Interviewer: The target is trigger factor from a bioreactor metagenome: MVVEAVADAEKMEAADEDVETELKAMADQYKMEVDKLKEALRPENYAMVAQDIKMRKAVDFMFENAIVE

The starting nanobody is: QVQLQESGGGLVQAGDSLRLSCAASGRTFSTFTMGWFRQAPGKEREFVAASRSYTVYADSVKGRFTISRNNAKNTVYLQMNSLKPEDTAVYYCVAMEPPYPGSKPRRGPTDYWGQGTQVTVSS

Predicted complex (target, then binder):
């Protein structure tokens, strides 16, 4: 997967604060309390949140480099 | 710009099932978190379910409702089983653009709403 390869090559990671920021933004979108959203997520969902963040960082990197050119 | 059209609502009895559909058009469907909200008479709009790489459900519908999506058809579904009178509401399909990682501000609207479809569950 090209996006995943870019993320790995650029050593992109989702920090704990990135995950917390994402959960707050999701809670706002869903119009629910962050604590309730966290209760709705299973442990494996947290890993999926982190992976989503990693992939979006890679997409942003690819987009930014296309714009710079 | 995304346009959403719900269908499948109606009048049913408690215990019945319904399947709602939401057809999306416009911008790329696969980049959105698709979800359902509902608004009962005299109440605020509340979250029901959302789908991206994983699903999230409101506590009141867990185990009874299932969200699914078909990206090839730009369609999201809500399967509603074991319906209760408390599920009576207008159901709205929503397309929500996920926030980017970091602090980059969003530009313009971050979600798009359908017109809603009425679900009425009689006891």
């Amino acid at each position: 997967m090209v996006v995943e390869a870019v993320a790995d090559a650029e050593k992109m990671e989702a920090a704990d604060e990135d995950v917390e920021t994402e959960l707050k933004a999701m809670a706002d979108q869903y119009k629910m309390e962050v604590d309730k959203l966290k209760e709705a997520l299973r442990p494996e969902n947290y890993a999926m949140v982190a992976q989503d963040i990693k992939m979006r960082k890679a997409v942003d990197f690819m987009f930014e480099n296309a714009i710079v050119e | 710009q995304v346009q959403l059209q719900e269908s499948g609502g109606g009048l049913v009895q408690a215990g019945d099932s319904l399947r709602l559909s939401c057809a999306a058009s416009g911008r790329t469907f696969s980049t959105f978190t698709m979800g359902w909200f509902r608004q009962a008479p005299g109440k605020e709009r509340e979250f029901v379910a959302a789908s991206r790489s994983y699903t999230v459900y409101a506590d009141s519908v867990k185990g009874r409702f299932t969200i699914s999506r078909n990206n090839a058809k730009n369609t999201v579904y809500l399967q509603m089983n074991s319906l209760k009178p408390e599920d009576t509401a207008v159901y709205y399909c929503v397309a929500m653009e996920p926030p980017y990682p970091g602090s980059k501000p969003r530009r313009g609207p971050t979600d798009y709403w359908g017109q809603g479809t009425q679900v009425t569950v009689s006891s």

Designer: Every structure and every effect on binding here is a computed prediction, not a measurement.

Interviewer: Numbering each chain sequentially, is binding worse or better with the binder mutations Ser53 to Leu and Pro105 to Ile?

Designer: Far better, in the prediction. In CDR2, Leu53 trades a hydrogen bond to target Asp52 for packing against it. In CDR3, where Pro105 has no lasting contact, Ile105 reaches target Val59, Asp60 and Phe63. Binder Pro99 and Tyr100 also pick up target Glu22. More buried surface may explain the gain, though neither mutation is isolated. This variant becomes the parent.

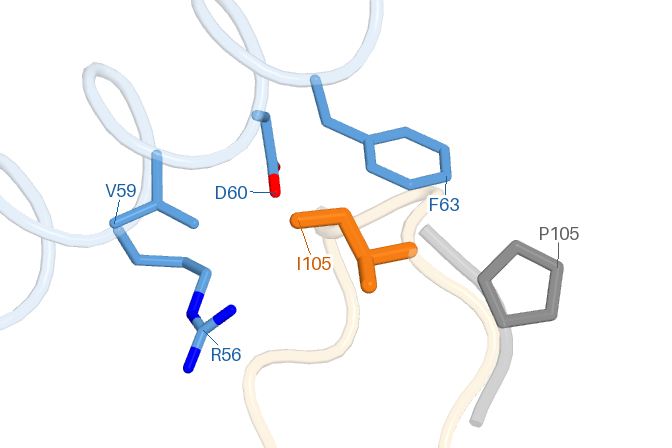
Pro105 to Ile, with the old binder laid onto the new pose, showing the old side chain in gray, the new in orange and target Arg56, Val59, Asp60 and Phe63 in blue. The close-ups each come from a single predicted structure, whose polar contacts are dashed; only those that persist from model to model count as bonds in the text.

Interviewer: Might a variant with Tyr54 to Trp and Ser103 to Lys bind more poorly?

Designer: Yes, poorer binding is expected, so the parent stays. Trp54 remains in the largely hydrophobic patch around target Met26, Leu41 and Val49, exchanging Met48 for Leu37. Lys103 gives up serine's hydrogen bond to target Asp60 and its contact with Arg56, whose positive charge may repel it.

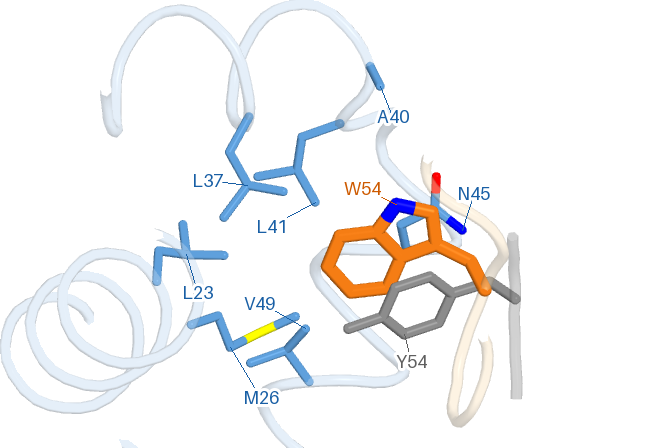
Tyr54 to Trp among target Met26, Leu37, Leu41 and Val49.

Interviewer: Are Tyr54 to Phe, Gly102 to Ala and Ser103 to Leu likely to hurt the interaction?

Designer: No, they should help, and all are carried forward. Phe54, lacking the hydroxyl, leaves target Met48 and adds Leu37 and Ala40. Ala102 settles against target Asp18, while Leu103 loses the Asp60 hydrogen bond but lies along target Arg56 and Lys57, whose long carbon stems can support nonpolar packing.

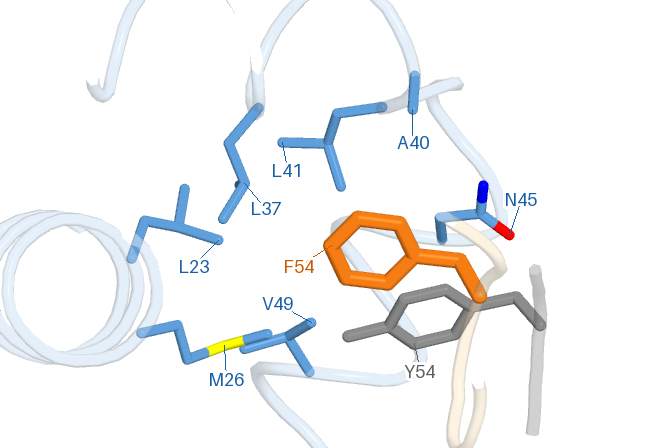
Tyr54 to Phe among target Met26, Leu37, Ala40, Leu41 and Val49.

Interviewer: Before I put Phe54 to Tyr and Arg106 to His on the order sheet, do they hurt binding?

Designer: Yes, predicted binding suffers, and neither is kept. Tyr54 loses target Leu37 and Ala40, and the salt bridge from binder Lys62 to target Glu39 disappears. Position 106 stays clear of the target either way, so the likelier cause is a hydroxyl in a hydrophobic patch.

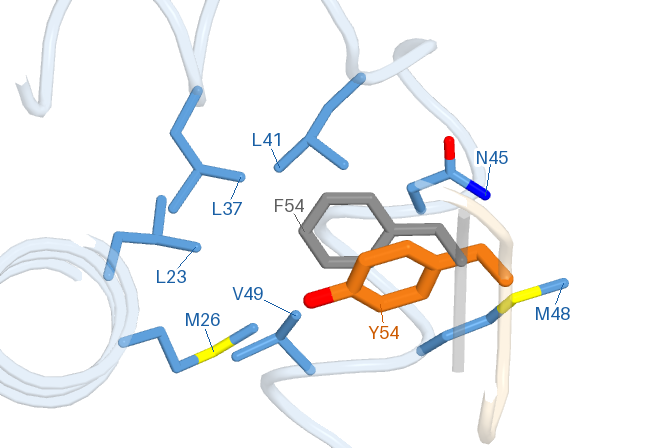
Phe54 to Tyr among target Met26, Leu41, Asn45 and Val49.

Interviewer: Suppose Tyr100 to Lys were present. Would this be a poorer binder?

Designer: Yes, the prediction is poorer, so Tyr100 stays. It hydrogen-bonds to target Asp52, rests against Asp52 and Arg56, and has a backbone hydrogen bond with Glu22. Lysine merely grazes Arg56. A flexible, positive chain seems a poor substitute for a ring beside that arginine.

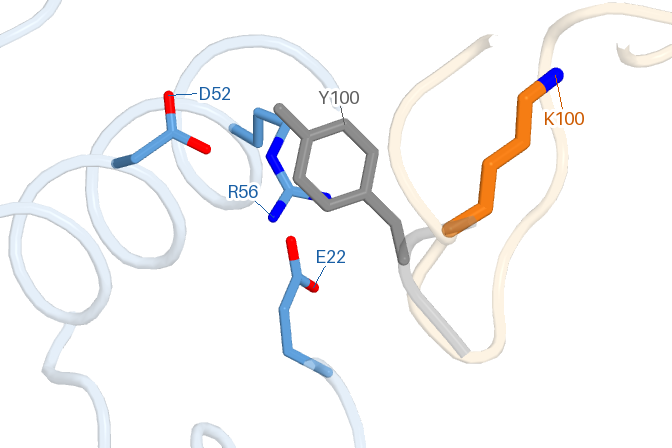
Tyr100 to Lys near target Glu22, Asp52 and Arg56.

Interviewer: Is binding worse or better with Pro101 to Ala?

Designer: Better, as modelled, and it joins the parent. Proline's packing against target Thr21, Glu22 and Ala25 gives way to a backbone hydrogen bond with Glu22, and binder Ala102 takes up Thr21. Alanine has the backbone NH that proline lacks, which plausibly explains the gain.

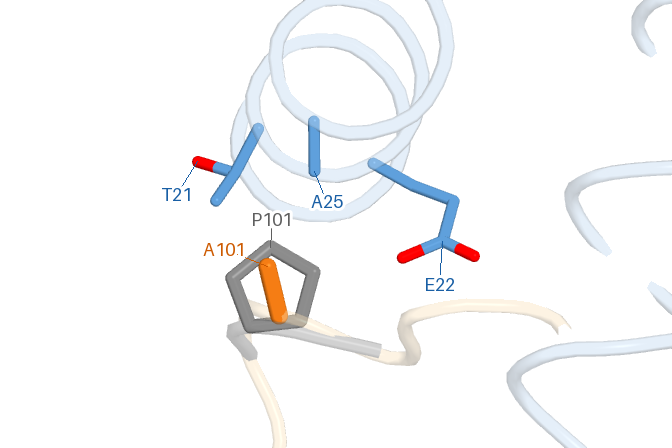
Pro101 to Ala beside target Thr21, Glu22 and Ala25.

Interviewer: Might Arg52 to His, Leu53 to Tyr and Ala101 to Pro together bind more poorly?

Designer: Yes, much poorer binding is expected, and they are dropped. His52 loses arginine's salt bridge to target Asp52, and Pro101 forfeits the backbone bond to Glu22. Tyr53 adds hydrogen bonds to target Asn45 and Asp52, apparently without making up the difference.

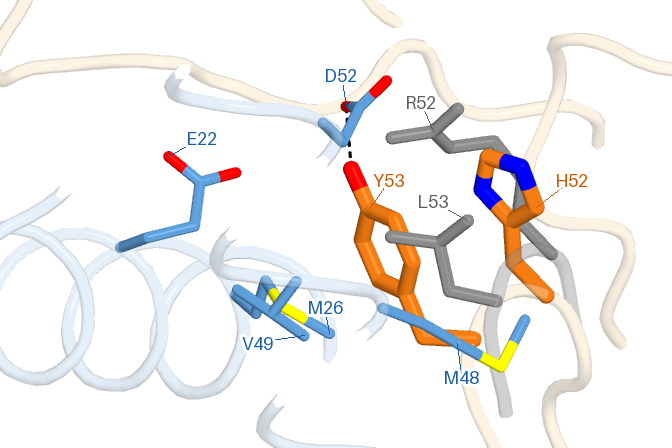
Leu53 to Tyr and Arg52 to His near target Met26, Met48, Val49 and Asp52.

Interviewer: Is Arg52 to Ile alone likely to hurt?

Designer: Yes, it is predicted to hurt badly, so Arg52 stays. No reliable complex emerges, leaving the new contacts unknown. Isoleucine cannot form the salt bridge to target Asp52, which suggests that this charge pair helps anchor CDR2.

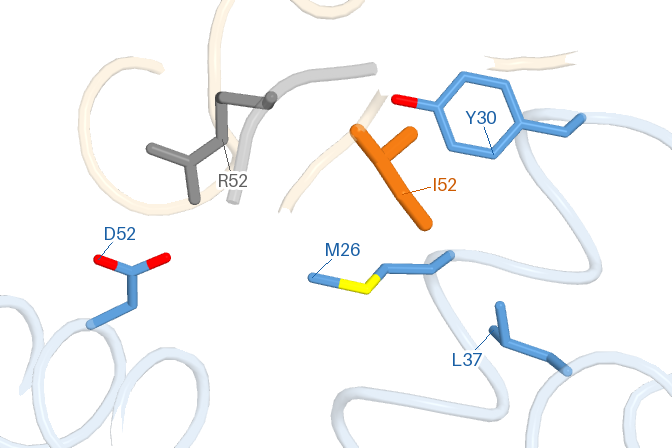
Arg52 to Ile with target Met26, Tyr30, Leu37 and Asp52.

Interviewer: Before I order Ala102 to Gly with Leu103 to Glu, does binding suffer?

Designer: Yes, severely in the prediction, so the parent stands. Gly102 lets go of target Asp18 and Thr21. Glu103 might seem suited to target Arg56 and Lys57, yet it leaves both and only brushes the like-charged Asp60. Binder Phe54 also loses packing, so the disturbance may spread beyond CDR3.

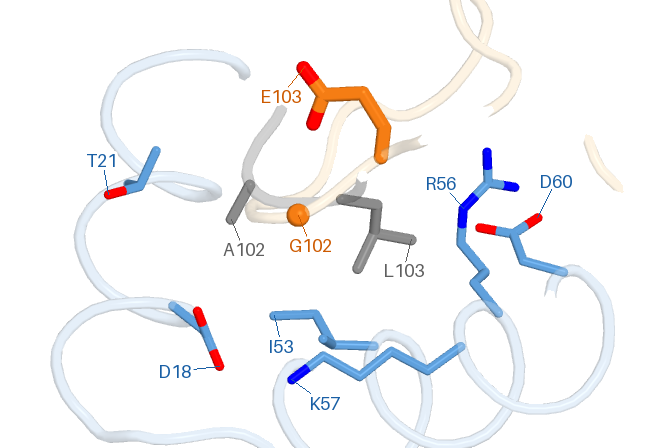
Leu103 to Glu and Ala102 to Gly near target Asp18, Thr21, Arg56, Lys57 and Asp60.

Interviewer: Suppose Pro109 to Tyr were present. Would the binder be poorer?

Designer: No, it should be about as good as before. Tyrosine rests against target Gln29, which proline only skims, while binder Val56 loses target Leu37. The fuller contact brings no evident benefit, and Pro109 stays.

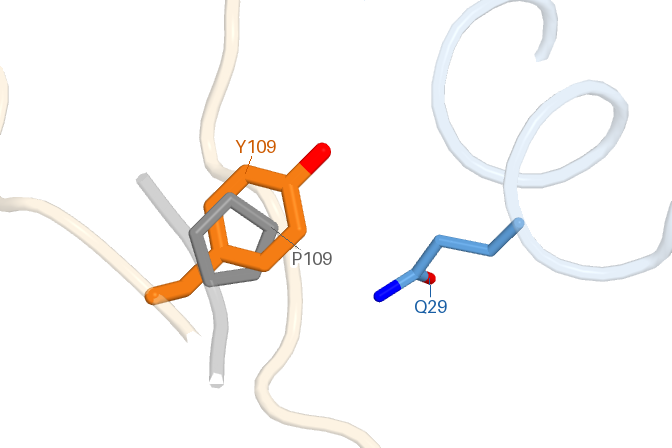
Pro109 to Tyr beside target Gln29.

Interviewer: Is binding worse or better with Thr33 to Val and Pro99 to Thr?

Designer: Far worse, as computed, and neither is kept. In CDR1, Val33 meets target Tyr30 just as threonine does. Pro99 fits against target Glu22, Ala25, Met26 and Gln29, whereas Thr99 hardly reaches that helix. Losing the rigid ring may loosen CDR3, though Val33 could contribute too.

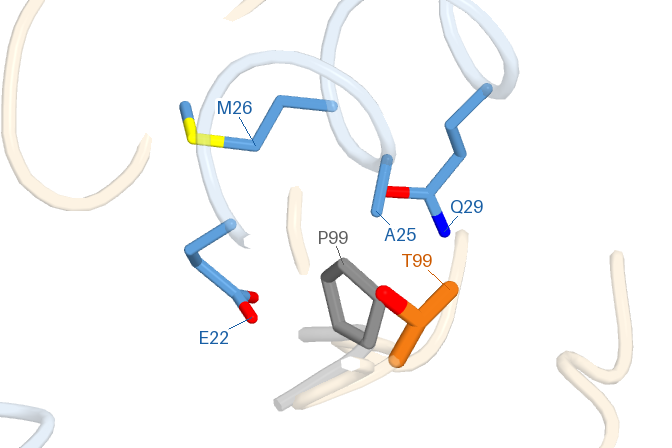
Pro99 to Thr beside target Glu22, Ala25, Met26 and Gln29.

Interviewer: Might a variant with Arg52 to His, Pro99 to Val and Lys104 to Tyr bind more poorly?

Designer: Yes, far poorer binding is expected, and it is set aside. It cannot be placed on the target with confidence. It removes both the arginine that pairs with target Asp52 and the proline against the helix, but their shares cannot be separated.

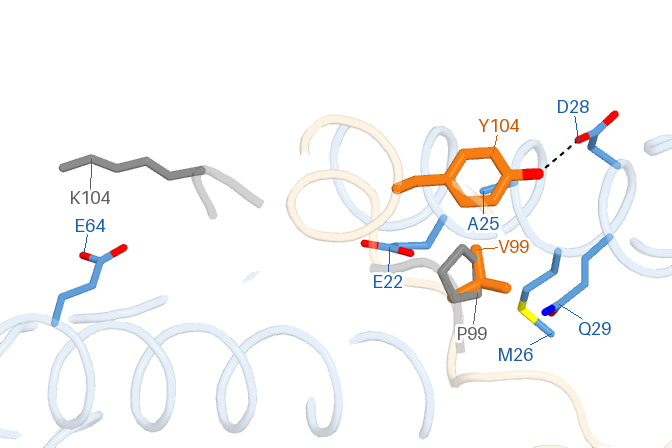
Pro99 to Val and Lys104 to Tyr with target Glu22, Ala25, Gln29 and Glu64.

Interviewer: Is Lys104 to Arg likely to hurt the interaction?

Designer: No, it is predicted to stay about the same. Neither side chain holds a contact with the target, and the charge is preserved. The parent keeps Lys104.

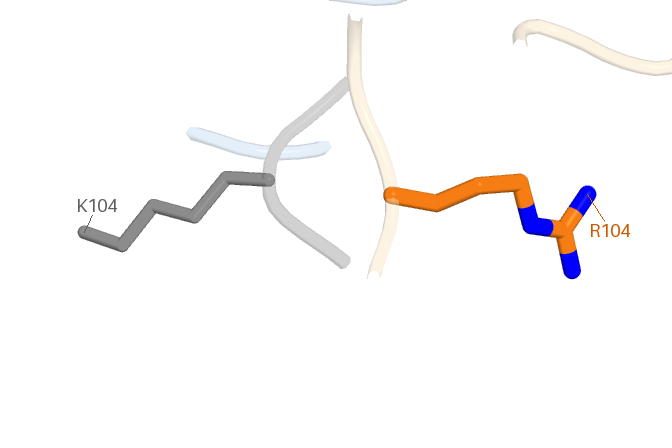
Lys104 to Arg, with the old binder laid onto the new pose and no target residue near enough to draw.

Interviewer: Before I order Asp59 to Leu, Tyr100 to Leu and Leu103 to Met, do they hurt binding?

Designer: Yes, modelled binding suffers greatly, so all are dropped. Leu59 loses the salt bridge to target Lys36. Leu100 retains target Arg56 but not the hydrogen bonds to Glu22 and Asp52, and Met103 shifts from Arg56 and Lys57 to Asp60. Hydrophobic side chains seem unable to replace those polar links.

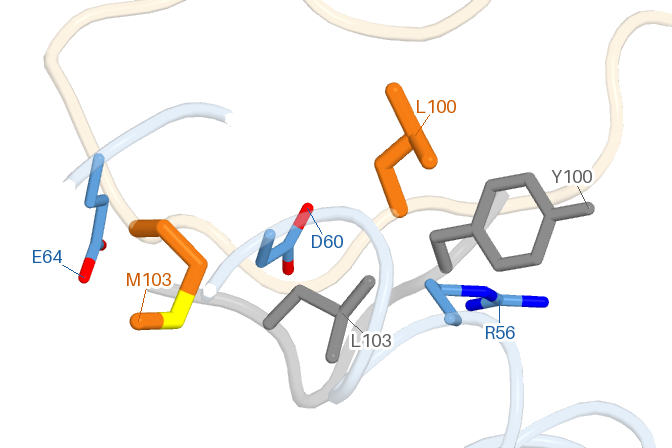
Leu103 to Met and Tyr100 to Leu near target Arg56, Asp60 and Glu64, with the old binder laid onto the new pose.

Interviewer: Suppose Thr33 to Leu were present. Would the binder be poorer?

Designer: Yes, far poorer by prediction, so Thr33 stays. Both residues touch target Tyr30, and only the bridge from binder Lys62 to target Glu39 is lost. The contacts do not explain so large a drop, though leucine may be too bulky here.

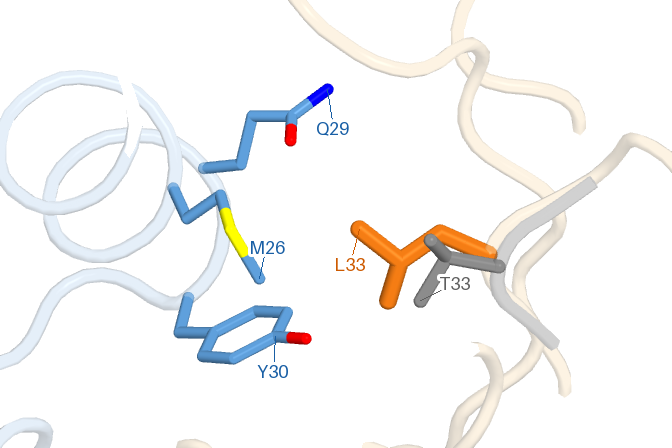
Thr33 to Leu beside target Met26, Gln29 and Tyr30.

Interviewer: Is binding worse or better with Leu53 to Ser, Ala101 to Pro and Leu103 to Ser?

Designer: Much worse, as predicted for these reversions, and the parent holds. Ser53 keeps target Met48 and Val49 but loses Asp52. Pro101 gives up the Glu22 bond, and Ser103 leaves target Arg56 and Lys57. Binder Tyr100 also parts from Asp52, suggesting that these loop positions support one another.

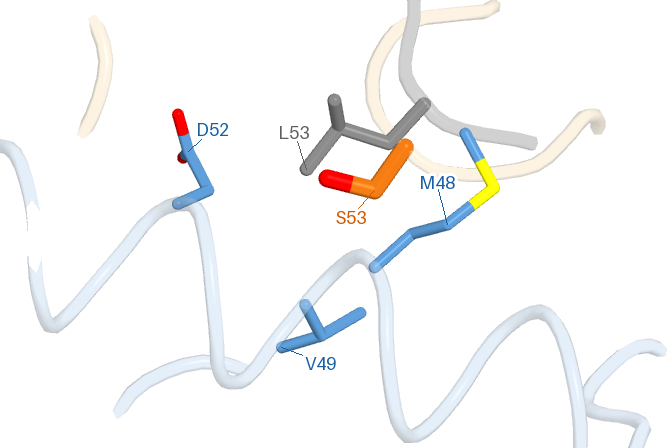
Leu53 to Ser beside target Met48, Val49 and Asp52.

Interviewer: Might Asp59 to Tyr with Met96 to Ser bind more poorly?

Designer: Yes, much poorer binding is expected, so neither is adopted. There is no trustworthy pose to inspect. In the parent, Asp59 pairs with target Lys36 and Met96 lies against target Gln29 and Tyr30, so losing either the charge or the reach could matter.

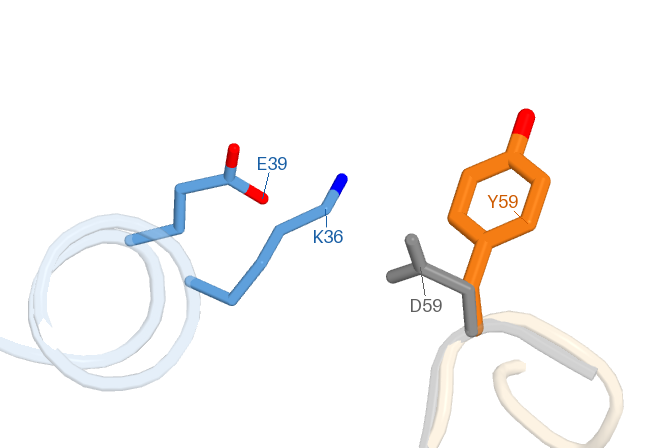
Asp59 to Tyr near target Lys36 and Glu39, with the variant laid onto the parent's pose.

Interviewer: Are Asp59 to Asn and Lys104 to Tyr likely to hurt?

Designer: Yes, the predicted loss is large, and both are discarded. Asn59 keeps aspartate's shape without its charge and only grazes target Lys36, while binder Lys62 loses target Glu39. Tyr104 gains target Val59. The missing salt bridges are a plausible cause, though the tyrosine cannot be cleared.

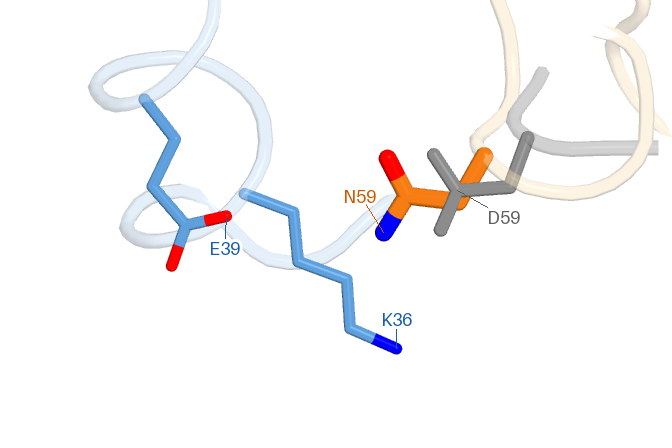
Asp59 to Asn near target Lys36 and Glu39.

Interviewer: Before I order Val56 to Phe, does it hurt binding?

Designer: Yes, computed binding suffers, so Val56 stays. The ring keeps target Tyr30, Met32 and Leu37 and adds Ala40, but binder Phe54 loses Ala40 and binder Lys62 loses its salt bridge. The larger residue may crowd its neighbour.

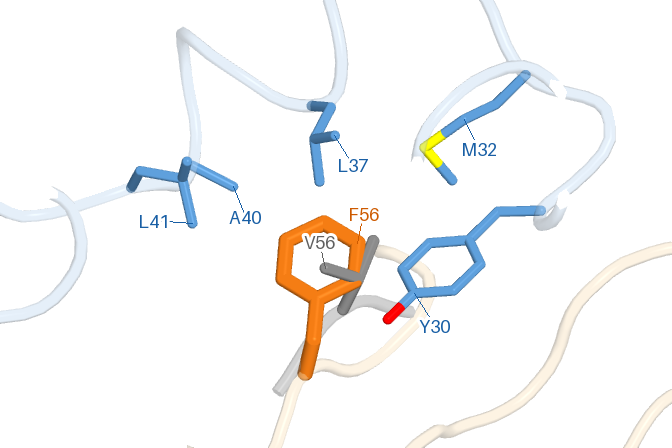
Val56 to Phe among target Tyr30, Met32, Leu37, Ala40 and Leu41.

Interviewer: Which design is best overall?

Designer: The one carrying Leu53, Phe54, Ala101, Ala102, Leu103 and Ile105: QVQLQESGGGLVQAGDSLRLSCAASGRTFSTFTMGWFRQAPGKEREFVAASRLFTVYADSVKGRFTISRNNAKNTVYLQMNSLKPEDTAVYYCVAMEPPYAALKIRRGPTDYWGQGTQVTVSS

It is predicted to bind far better than the start, with moderate confidence in the modelled interface.

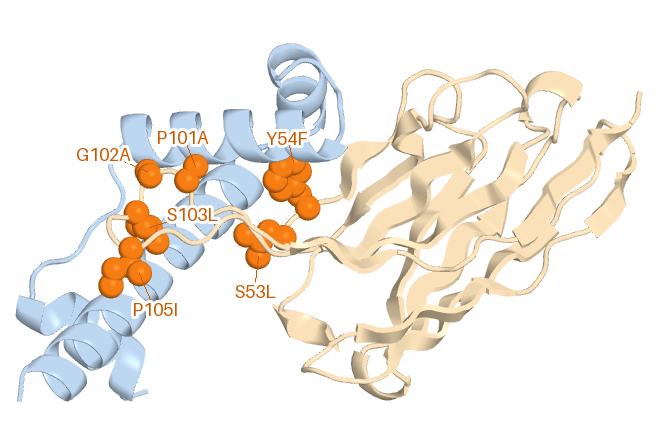
The final complex, with the target pale blue, the binder pale orange and side chains that differ from the start as orange spheres.

Interviewer: What does this target want from a binder?

Designer: The predictions favor a closely fitted hydrophobic centre. Binder Phe54 sits among target Met26, Leu37, Leu41 and Val49, with Leu53 alongside, while binder Thr33, Phe37, Phe47, Ala50, Val56 and Met96 surround target Tyr30. Around that, they favor salt bridges from binder Arg52, Asp59 and Lys62 to target Asp52, Lys36 and Glu39, respectively.

In CDR3, they favor rigid Pro99, hydrogen-bonding Tyr100, a free backbone NH at 101, and nonpolar side chains at 102, 103 and 105, although those last arrive only alongside other mutations. Positions 104 and 109 each tolerate a substitution without benefit. The predictions argue against extra bulk at 33, 54 or 56, a charge at 103, and giving up the salt bridges.